Engineer: The target is antibiotic biosynthesis monooxygenase from Kouleothrix sp.: MIALTVSIEVLPEHIDAFIAATLANAHGARSEPGNLRFDVLRAEDNPQHFTLYEVYASAEALAAHRETPHYQRWLADVTPWMARPRTRVISQLLFFGDAAIH
The starting binder, a nanobody numbered sequentially along its chain: QVQLQESGGGLVQPGGSLRLSCAASGSTSSIFMNGWYRQAPGKQRELVAAIFTRGGTVYADSVKGRFTISRDNAKNTVYLQMNSLKPEDTAVYYCTAYDGETLPAYWGQGTQVTVSS

Modelled complex:
Amino acid sequence: MIALTVSIEVLPEHIDAFIAATLANAHGARSEPGNLRFDVLRAEDNPQHFTLYEVYASAEALAAHRETPHYQRWLADVTPWMARPRTRVISQLLFFGDAAIH
Amino acid sequence: QVQLQESGGGLVQPGGSLRLSCAASGSTSSIFMNGWYRQAPGKQRELVAAIFTRGGTVYADSVKGRFTISRDNAKNTVYLQMNSLKPEDTAVYYCTAYDGETLPAYWGQGTQVTVSS
Repeated sequence: MIALTVSIEVLPEHIDAFIAATLANAHGARSEPGNLRFDVLRAEDNPQHFTLYEVYASAEALAAHRETPHYQRWLADVTPWMARPRTRVISQLLFFGDAAIH
Repeated sequence: QVQLQESGGGLVQPGGSLRLSCAASGSTSSIFMNGWYRQAPGKQRELVAAIFTRGGTVYADSVKGRFTISRDNAKNTVYLQMNSLKPEDTAVYYCTAYDGETLPAYWGQGTQVTVSS
């Protein structure tokens, strides 16, 4: 399993559109057989800052995500709304929290 | 780096057609996505169409069925065929190139399209 952490700064006038586009991508991603998690986070004290936290079964599953229509639509829509280049960190998943664990 | 040059804009009557071209030069081998965006007076810049290196395409709902994006890899040129043009399509059209998962995206200078009787 691999995790992807994405940090995005969004131009203020595009925040609502960015949220809508990103939630559409998140819902599409959750239907992919290789996606295990897709969280969309908005910083409380910096409302222009967003974090995407994604978990995929493998590097091949992440590559497949980037070929989907919902990812390609998202990238085309949001690229001009970013205030600066987004950052991406790919990580080995050392521990996977599960809300179903009791 | 990448330089982009748009051409093919102009004045056209409603129902007419135009073909926009975007010629890319420089370090083009890493381009992942090409796009066309437009900005009408008093409006925000919006997506028109995008094409991905592996052949995927994206269209705005307002142009679907009327506009076609295509790419000639041998000429490093992206085209936007615009058919059945409407006054609402009047805008400055910008081409873009995106070279992977990180910015910056590259932008052309823009070409004016005016649809008026």
Every structure here is modelled rather than measured, and each change in binding reflects how a structure prediction model scores that variant's interface. The first round is M33→F, in CDR1. What does it do?

Analyst: It is predicted to bind much more tightly, so F33 enters the template. M33 sits against the target's A76, on a helix. F33 keeps that contact and adds L75, one residue along. A large aromatic ring probably suits this greasy patch better than methionine's flexible chain.

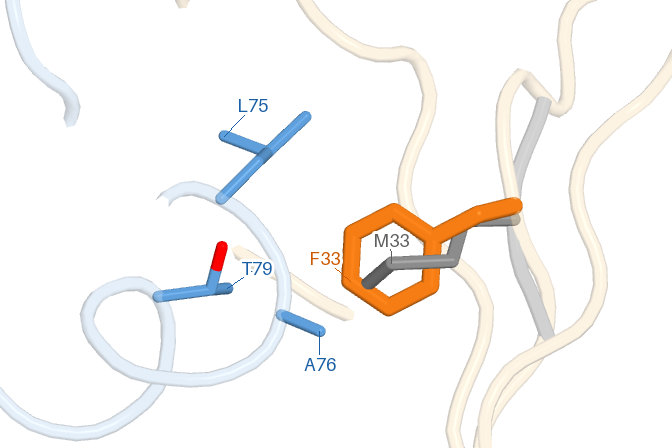
Close-up of M33→F, with the old side chain in gray, the new one in orange and the target's L75, A76 and T79 in blue. Dashes in these pictures mark polar contacts in a single prediction; the text goes by what most predictions agree on, which may be fewer bonds.

Engineer: Next is a CDR3 replacement, G100→S. Does a small polar side chain help there?

Analyst: It is predicted to weaken binding severely, and the template stays as it was. G100 offers a backbone hydrogen bond to the target's R66, while S100 holds no steady contact. Elsewhere, F32 loses the target's Y71 and Y98 loses its hydrogen bond to R86. The contacts show what goes missing, but not why so small a change costs so much.

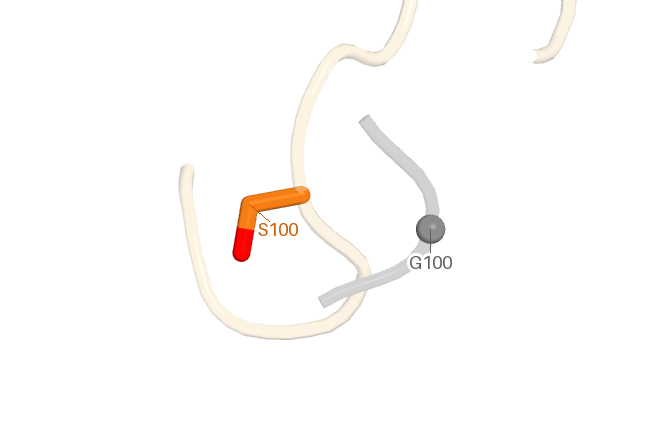
Close-up of G100→S, with the old binder laid onto the new pose and no target residue close enough to be drawn.

Engineer: Now three replacements together: G56→R in CDR2, with Y98→K and G100→L in CDR3.

Analyst: The set is computed to be highly unfavorable. In the template, Y98 rests against L75 and T79 and hydrogen-bonds to R86, G100 makes its backbone bond to R66, and G56 has only a marginal contact with Q72. The variant has no reliable placement, so its new contacts can't be read. One plausible factor is charge: R56 and K98 add positive charge facing a target surface that already carries R66, R86 and R88.

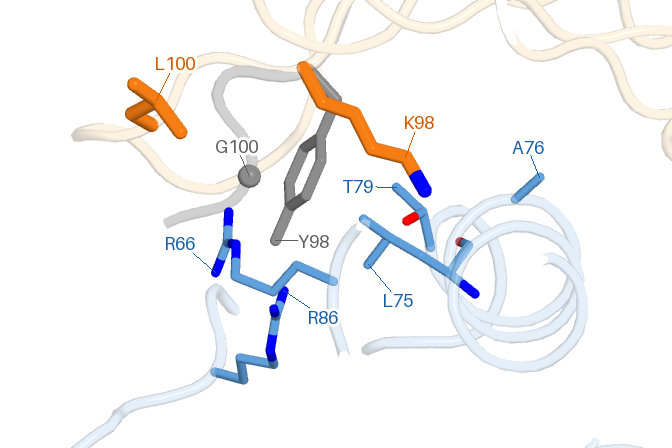
Close-up of Y98→K and G100→L, with the variant laid onto the earlier pose and the target's R66, L75, A76, T79 and R86 drawn.

Engineer: Another trio, on the same template: F52→I and V58→I in CDR2, plus L103→R in CDR3.

Analyst: This one comes out far behind in the prediction. F52 lies against the target's Q72, V58 covers Q72 and R73, and L103 only grazes P85. None of the replacements can be placed with confidence. Losing the ring at 52 or adding positive charge at 103 could each contribute, but this round can't separate them.

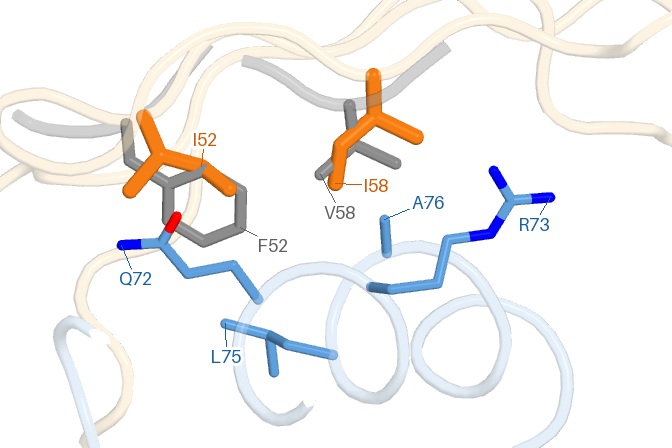
Close-up of V58→I and F52→I, with the target's Q72, R73, L75 and A76 drawn.

Engineer: What about F32→I in CDR1, F52→S in CDR2 and P104→N in CDR3?

Analyst: Together they are predicted to diminish binding sharply. F32 nestles among the target's R66, Y71 and L75, F52 covers Q72, and P104 touches P85. The model gives no dependable pose for the variant. All three new side chains are smaller or more polar than the aromatic or greasy ones they replace, which may leave the surface poorly covered.

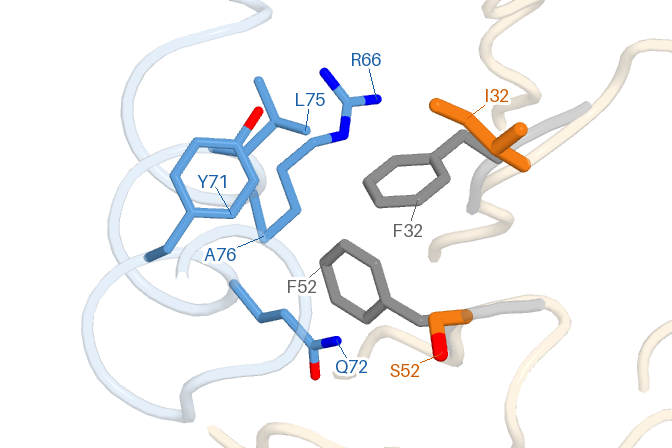
Close-up of F32→I and F52→S, with the variant laid onto the earlier pose and the target's R66, Y71, Q72, L75 and A76 drawn.

Engineer: Then position 52 alone: F52→L.

Analyst: Binding is predicted to be much weaker, and here the single replacement carries the whole effect. F52 rests against Q72; with L52 the model finds no trustworthy arrangement. Leucine is greasy too, so the likely inference is that the flat aromatic ring matters, not just its oiliness.

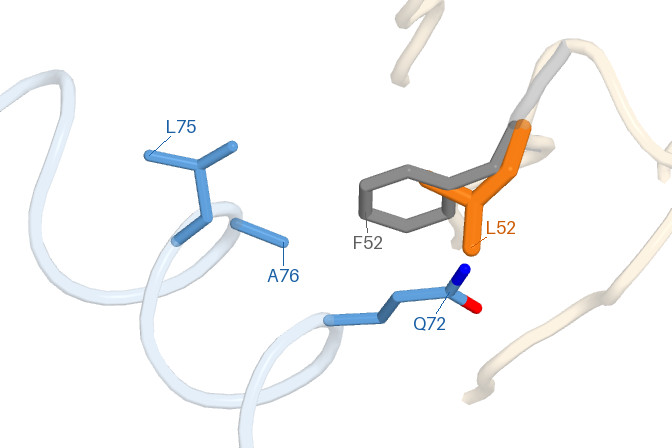
Close-up of F52→L, with the variant laid onto the earlier pose and the target's Q72, L75 and A76 drawn.

Engineer: And F52→N, which could in principle hydrogen-bond to Q72?

Analyst: That, too, is computed to be strongly unfavorable. The contact between F52 and Q72 has no readable successor, because the pose is uncertain. Asparagine is small and polar, so it probably can't replace the ring's surface, whatever hydrogen bonds it might offer.

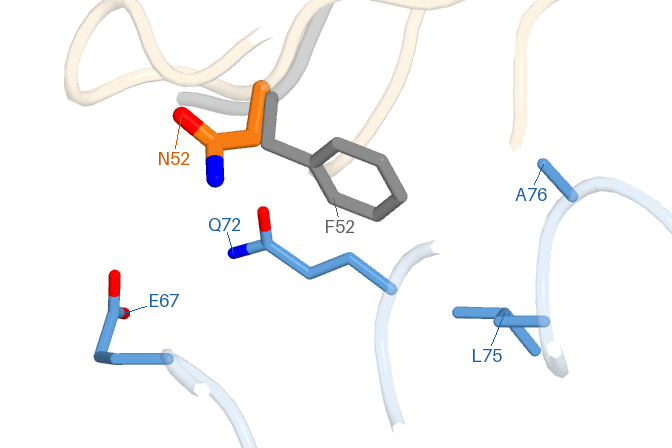
Close-up of F52→N, with the variant laid onto the earlier pose and the target's E67, Q72, L75 and A76 drawn.

Engineer: The next round joins F32→G in CDR1 with R54→N and V58→I in CDR2.

Analyst: The combination is predicted to bind far more weakly. G32 has no side chain, and the contacts with R66, Y71 and L75 vanish. N54 still touches E67 but trades R54's salt bridge there for a hydrogen bond to Q72. I58 covers Q72 and R73 just as V58 does. The empty space at 32 is a reasonable suspect, though the round doesn't isolate it.

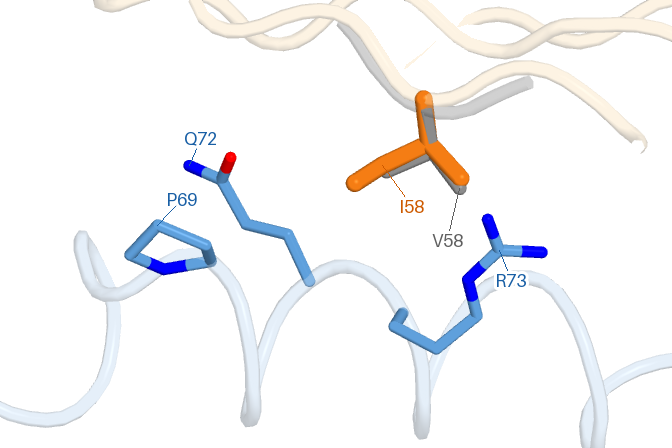
Close-up of V58→I, with the target's P69, Q72 and R73 drawn.

Engineer: Try F32→M, R54→H and E101→Y, one in each CDR.

Analyst: Predicted binding drops steeply, so the template still stands. It has F32 against R66, Y71 and L75, R54 in a salt bridge with E67, and E101 in salt bridges with R66 and R88. No confident pose shows what replaces them. Y101 can't supply the negative charge that E101 offers those arginines, which may be part of the cost.

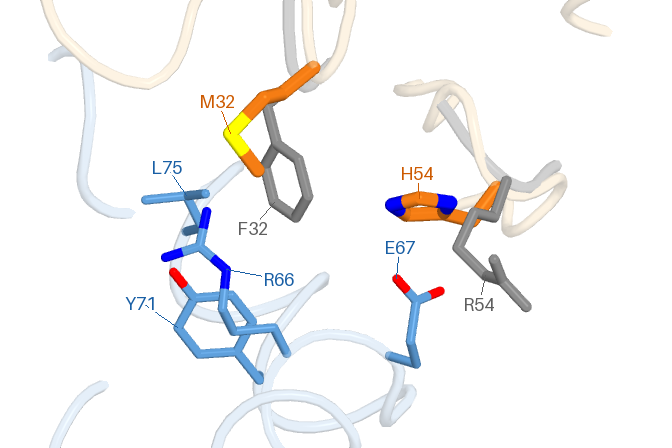
Close-up of F32→M and R54→H, with the variant laid onto the earlier pose and the target's R66, E67, Y71 and L75 drawn.

Engineer: Now A50→V and Y59→G in CDR2, with Y98→F in CDR3.

Analyst: The trio falls far behind in the prediction, even though several contacts are gained. V50 now sits against A76, G59 makes a backbone hydrogen bond to R73, Q44 bonds to H14, and V58 reaches A76. Against that, F98 keeps L75 but loses T79 and the hydrogen bond to R86, since phenylalanine has no hydroxyl. That loss may matter, but the contacts don't fully explain so large a drop.

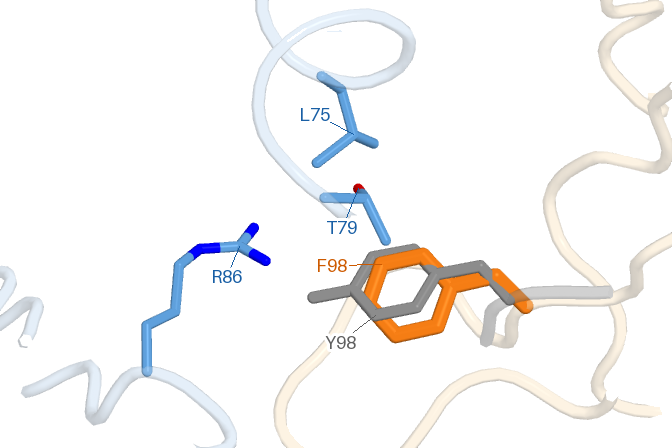
Close-up of Y98→F, with the target's L75, T79 and R86 drawn.

Engineer: Back to CDR1, with a single replacement: F33→T.

Analyst: It is predicted to weaken binding greatly. F33 covers L75 and A76, and T33 leaves the model without a settled pose. Threonine is small and partly polar, so it probably gives this greasy patch too little cover.

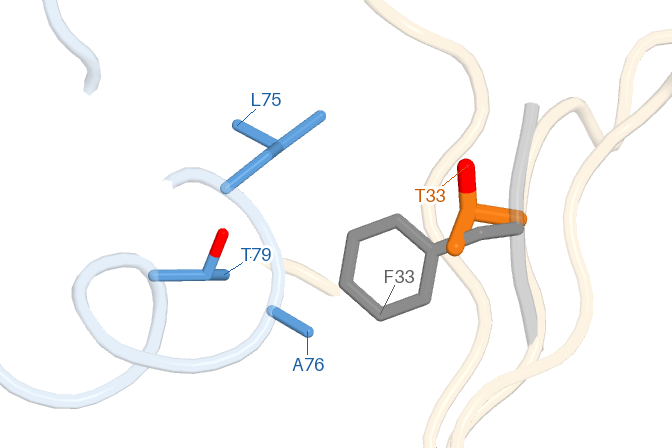
Close-up of F33→T, with the variant laid onto the earlier pose and the target's L75, A76 and T79 drawn.

Engineer: And V58→T, alone, in CDR2?

Analyst: Predicted binding is essentially unchanged, so the template keeps V58. T58 stays against R73 but gives up Q72. The two side chains are similar in size, which may be why the swap is tolerated.

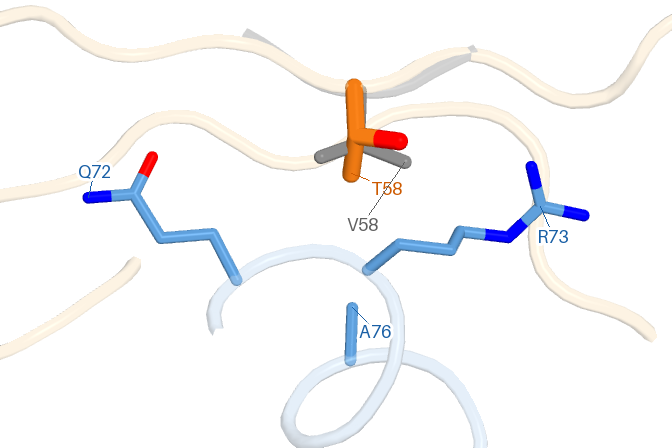
Close-up of V58→T, with the target's Q72, R73 and A76 drawn.

Engineer: Next, R54→N in CDR2 together with G100→S and P104→I in CDR3. Two of these replacements have appeared before.

Analyst: This time the set is predicted to strengthen binding, and all three join the template. N54's side chain hydrogen-bonds to Q72 and to the backbone of E67, replacing a salt bridge. S100 makes a backbone hydrogen bond to R88, I104 keeps P85 covered, and L103 now reaches R86 and R88. E101 loses both its salt bridges, so the gain comes despite that. G100→S fails alone, so its partners or the shifted loop must matter, but which one is unresolved.

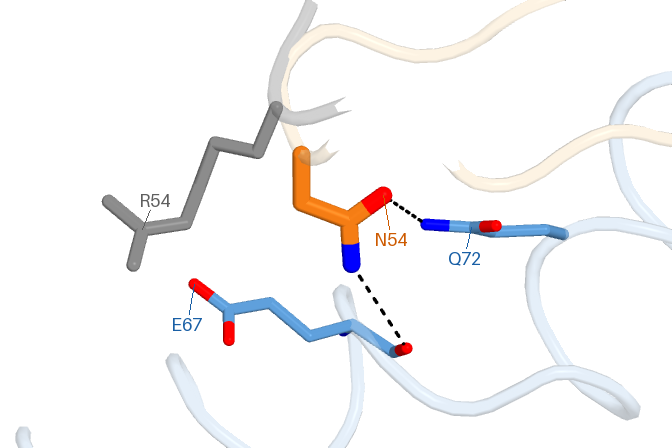
Close-up of R54→N, with the target's E67 and Q72 drawn.

Engineer: On that new template: G56→N in CDR2, with S100→E and L103→D in CDR3.

Analyst: These three come out ahead in the prediction and are carried forward together. E100 keeps the backbone bond to R88 and adds a salt bridge with R66; D103 stays against R86 and forms salt bridges with R86 and R88. N56 hydrogen-bonds to Q72 and the backbone of E67, while N54 drops its bond to Q72 and V58 its contact there. Negative charge facing three arginines is a likely contributor, though the shares can't be divided.

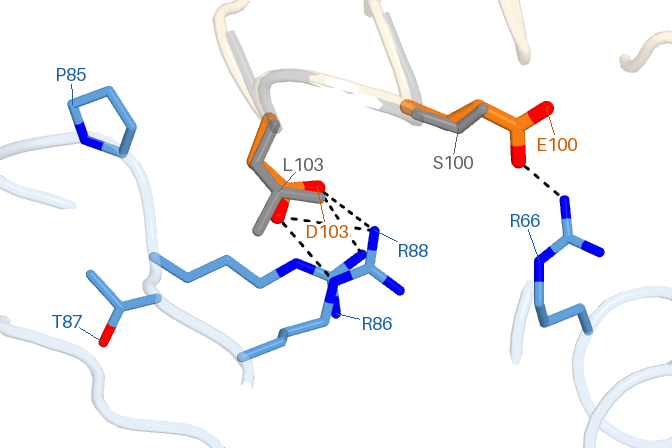
Close-up of L103→D and S100→E, with the target's R66, P85, R86, T87 and R88 drawn.

Engineer: Would more charge and more aromatic surface help: F32→D, F52→W and V58→W?

Analyst: The set is predicted to bind more weakly. D32 gains a salt bridge with R66 but gives up Y71 and L75. W52 spreads over Y71, Q72 and L75, while W58 scarcely meets R73, and N54 loses its bond to E67's backbone. Perhaps the new charge doesn't repay the lost greasy contact at 32.

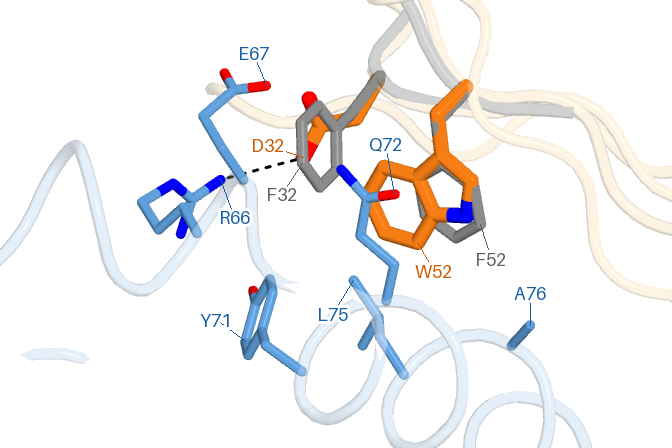
Close-up of F32→D and F52→W, with the target's R66, E67, Y71, Q72, L75 and A76 drawn.

Engineer: And F33→I, Y59→D and D103→S?

Analyst: Together they are computed to be very unfavorable. I33 keeps L75 but loses A76. S103 still touches R86 and hydrogen-bonds to R88, but being uncharged it can't form D103's salt bridges. D59 keeps the backbone bond to R73. N54 also loses E67's backbone, and Y98 loses T79. The losses at 33 and 103 are both plausible causes.

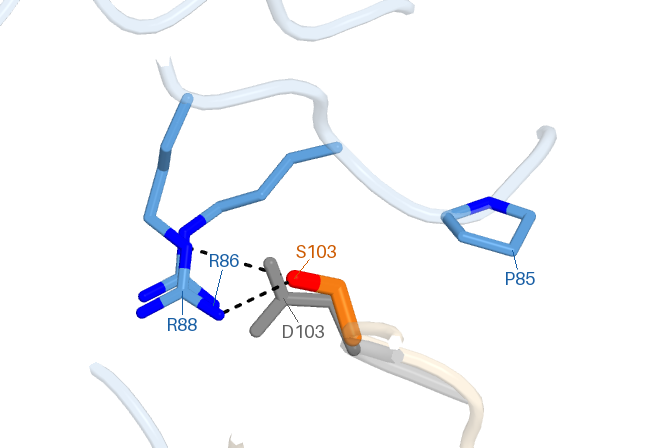
Close-up of D103→S, with the target's P85, R86 and R88 drawn.

Engineer: So which design stands at the end?

Analyst: The template from the N56, E100 and D103 round, predicted to bind far more tightly than the start: QVQLQESGGGLVQPGGSLRLSCAASGSTSSIFFNGWYRQAPGKQRELVAAIFTNGNTVYADSVKGRFTISRDNAKNTVYLQMNSLKPEDTAVYYCTAYDEETDIAYWGQGTQVTVSS

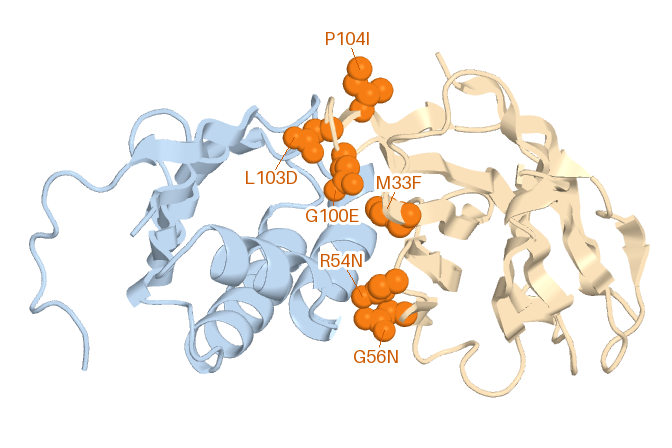
The whole final complex, with the target in pale blue, the binder in pale orange and the side chains that differ from the start as orange spheres.

Engineer: What does this target want from a binder?

Analyst: The predictions favor aromatic cover over the helix around L75 and A76, beside negative charge facing R66, R86 and R88. Position 33 wants phenylalanine: it beats methionine and threonine in single replacements. Position 52 also wants phenylalanine, since leucine and asparagine each fail alone. F32 looks worth keeping, as does Y98 with its hydroxyl, but their replacements were only tried in company.

In CDR3, acids at 100 and 103 suit the arginines, though they arrive together with N56. Added positive charge there is best avoided, with the caution that it too was tested only in groups. Asparagines at 54 and 56 suit E67 and Q72, again on combined evidence. Position 58 is forgiving, at least between valine and threonine. And G100→S, poor alone yet part of a successful set, shows that a replacement's value can depend on its surroundings.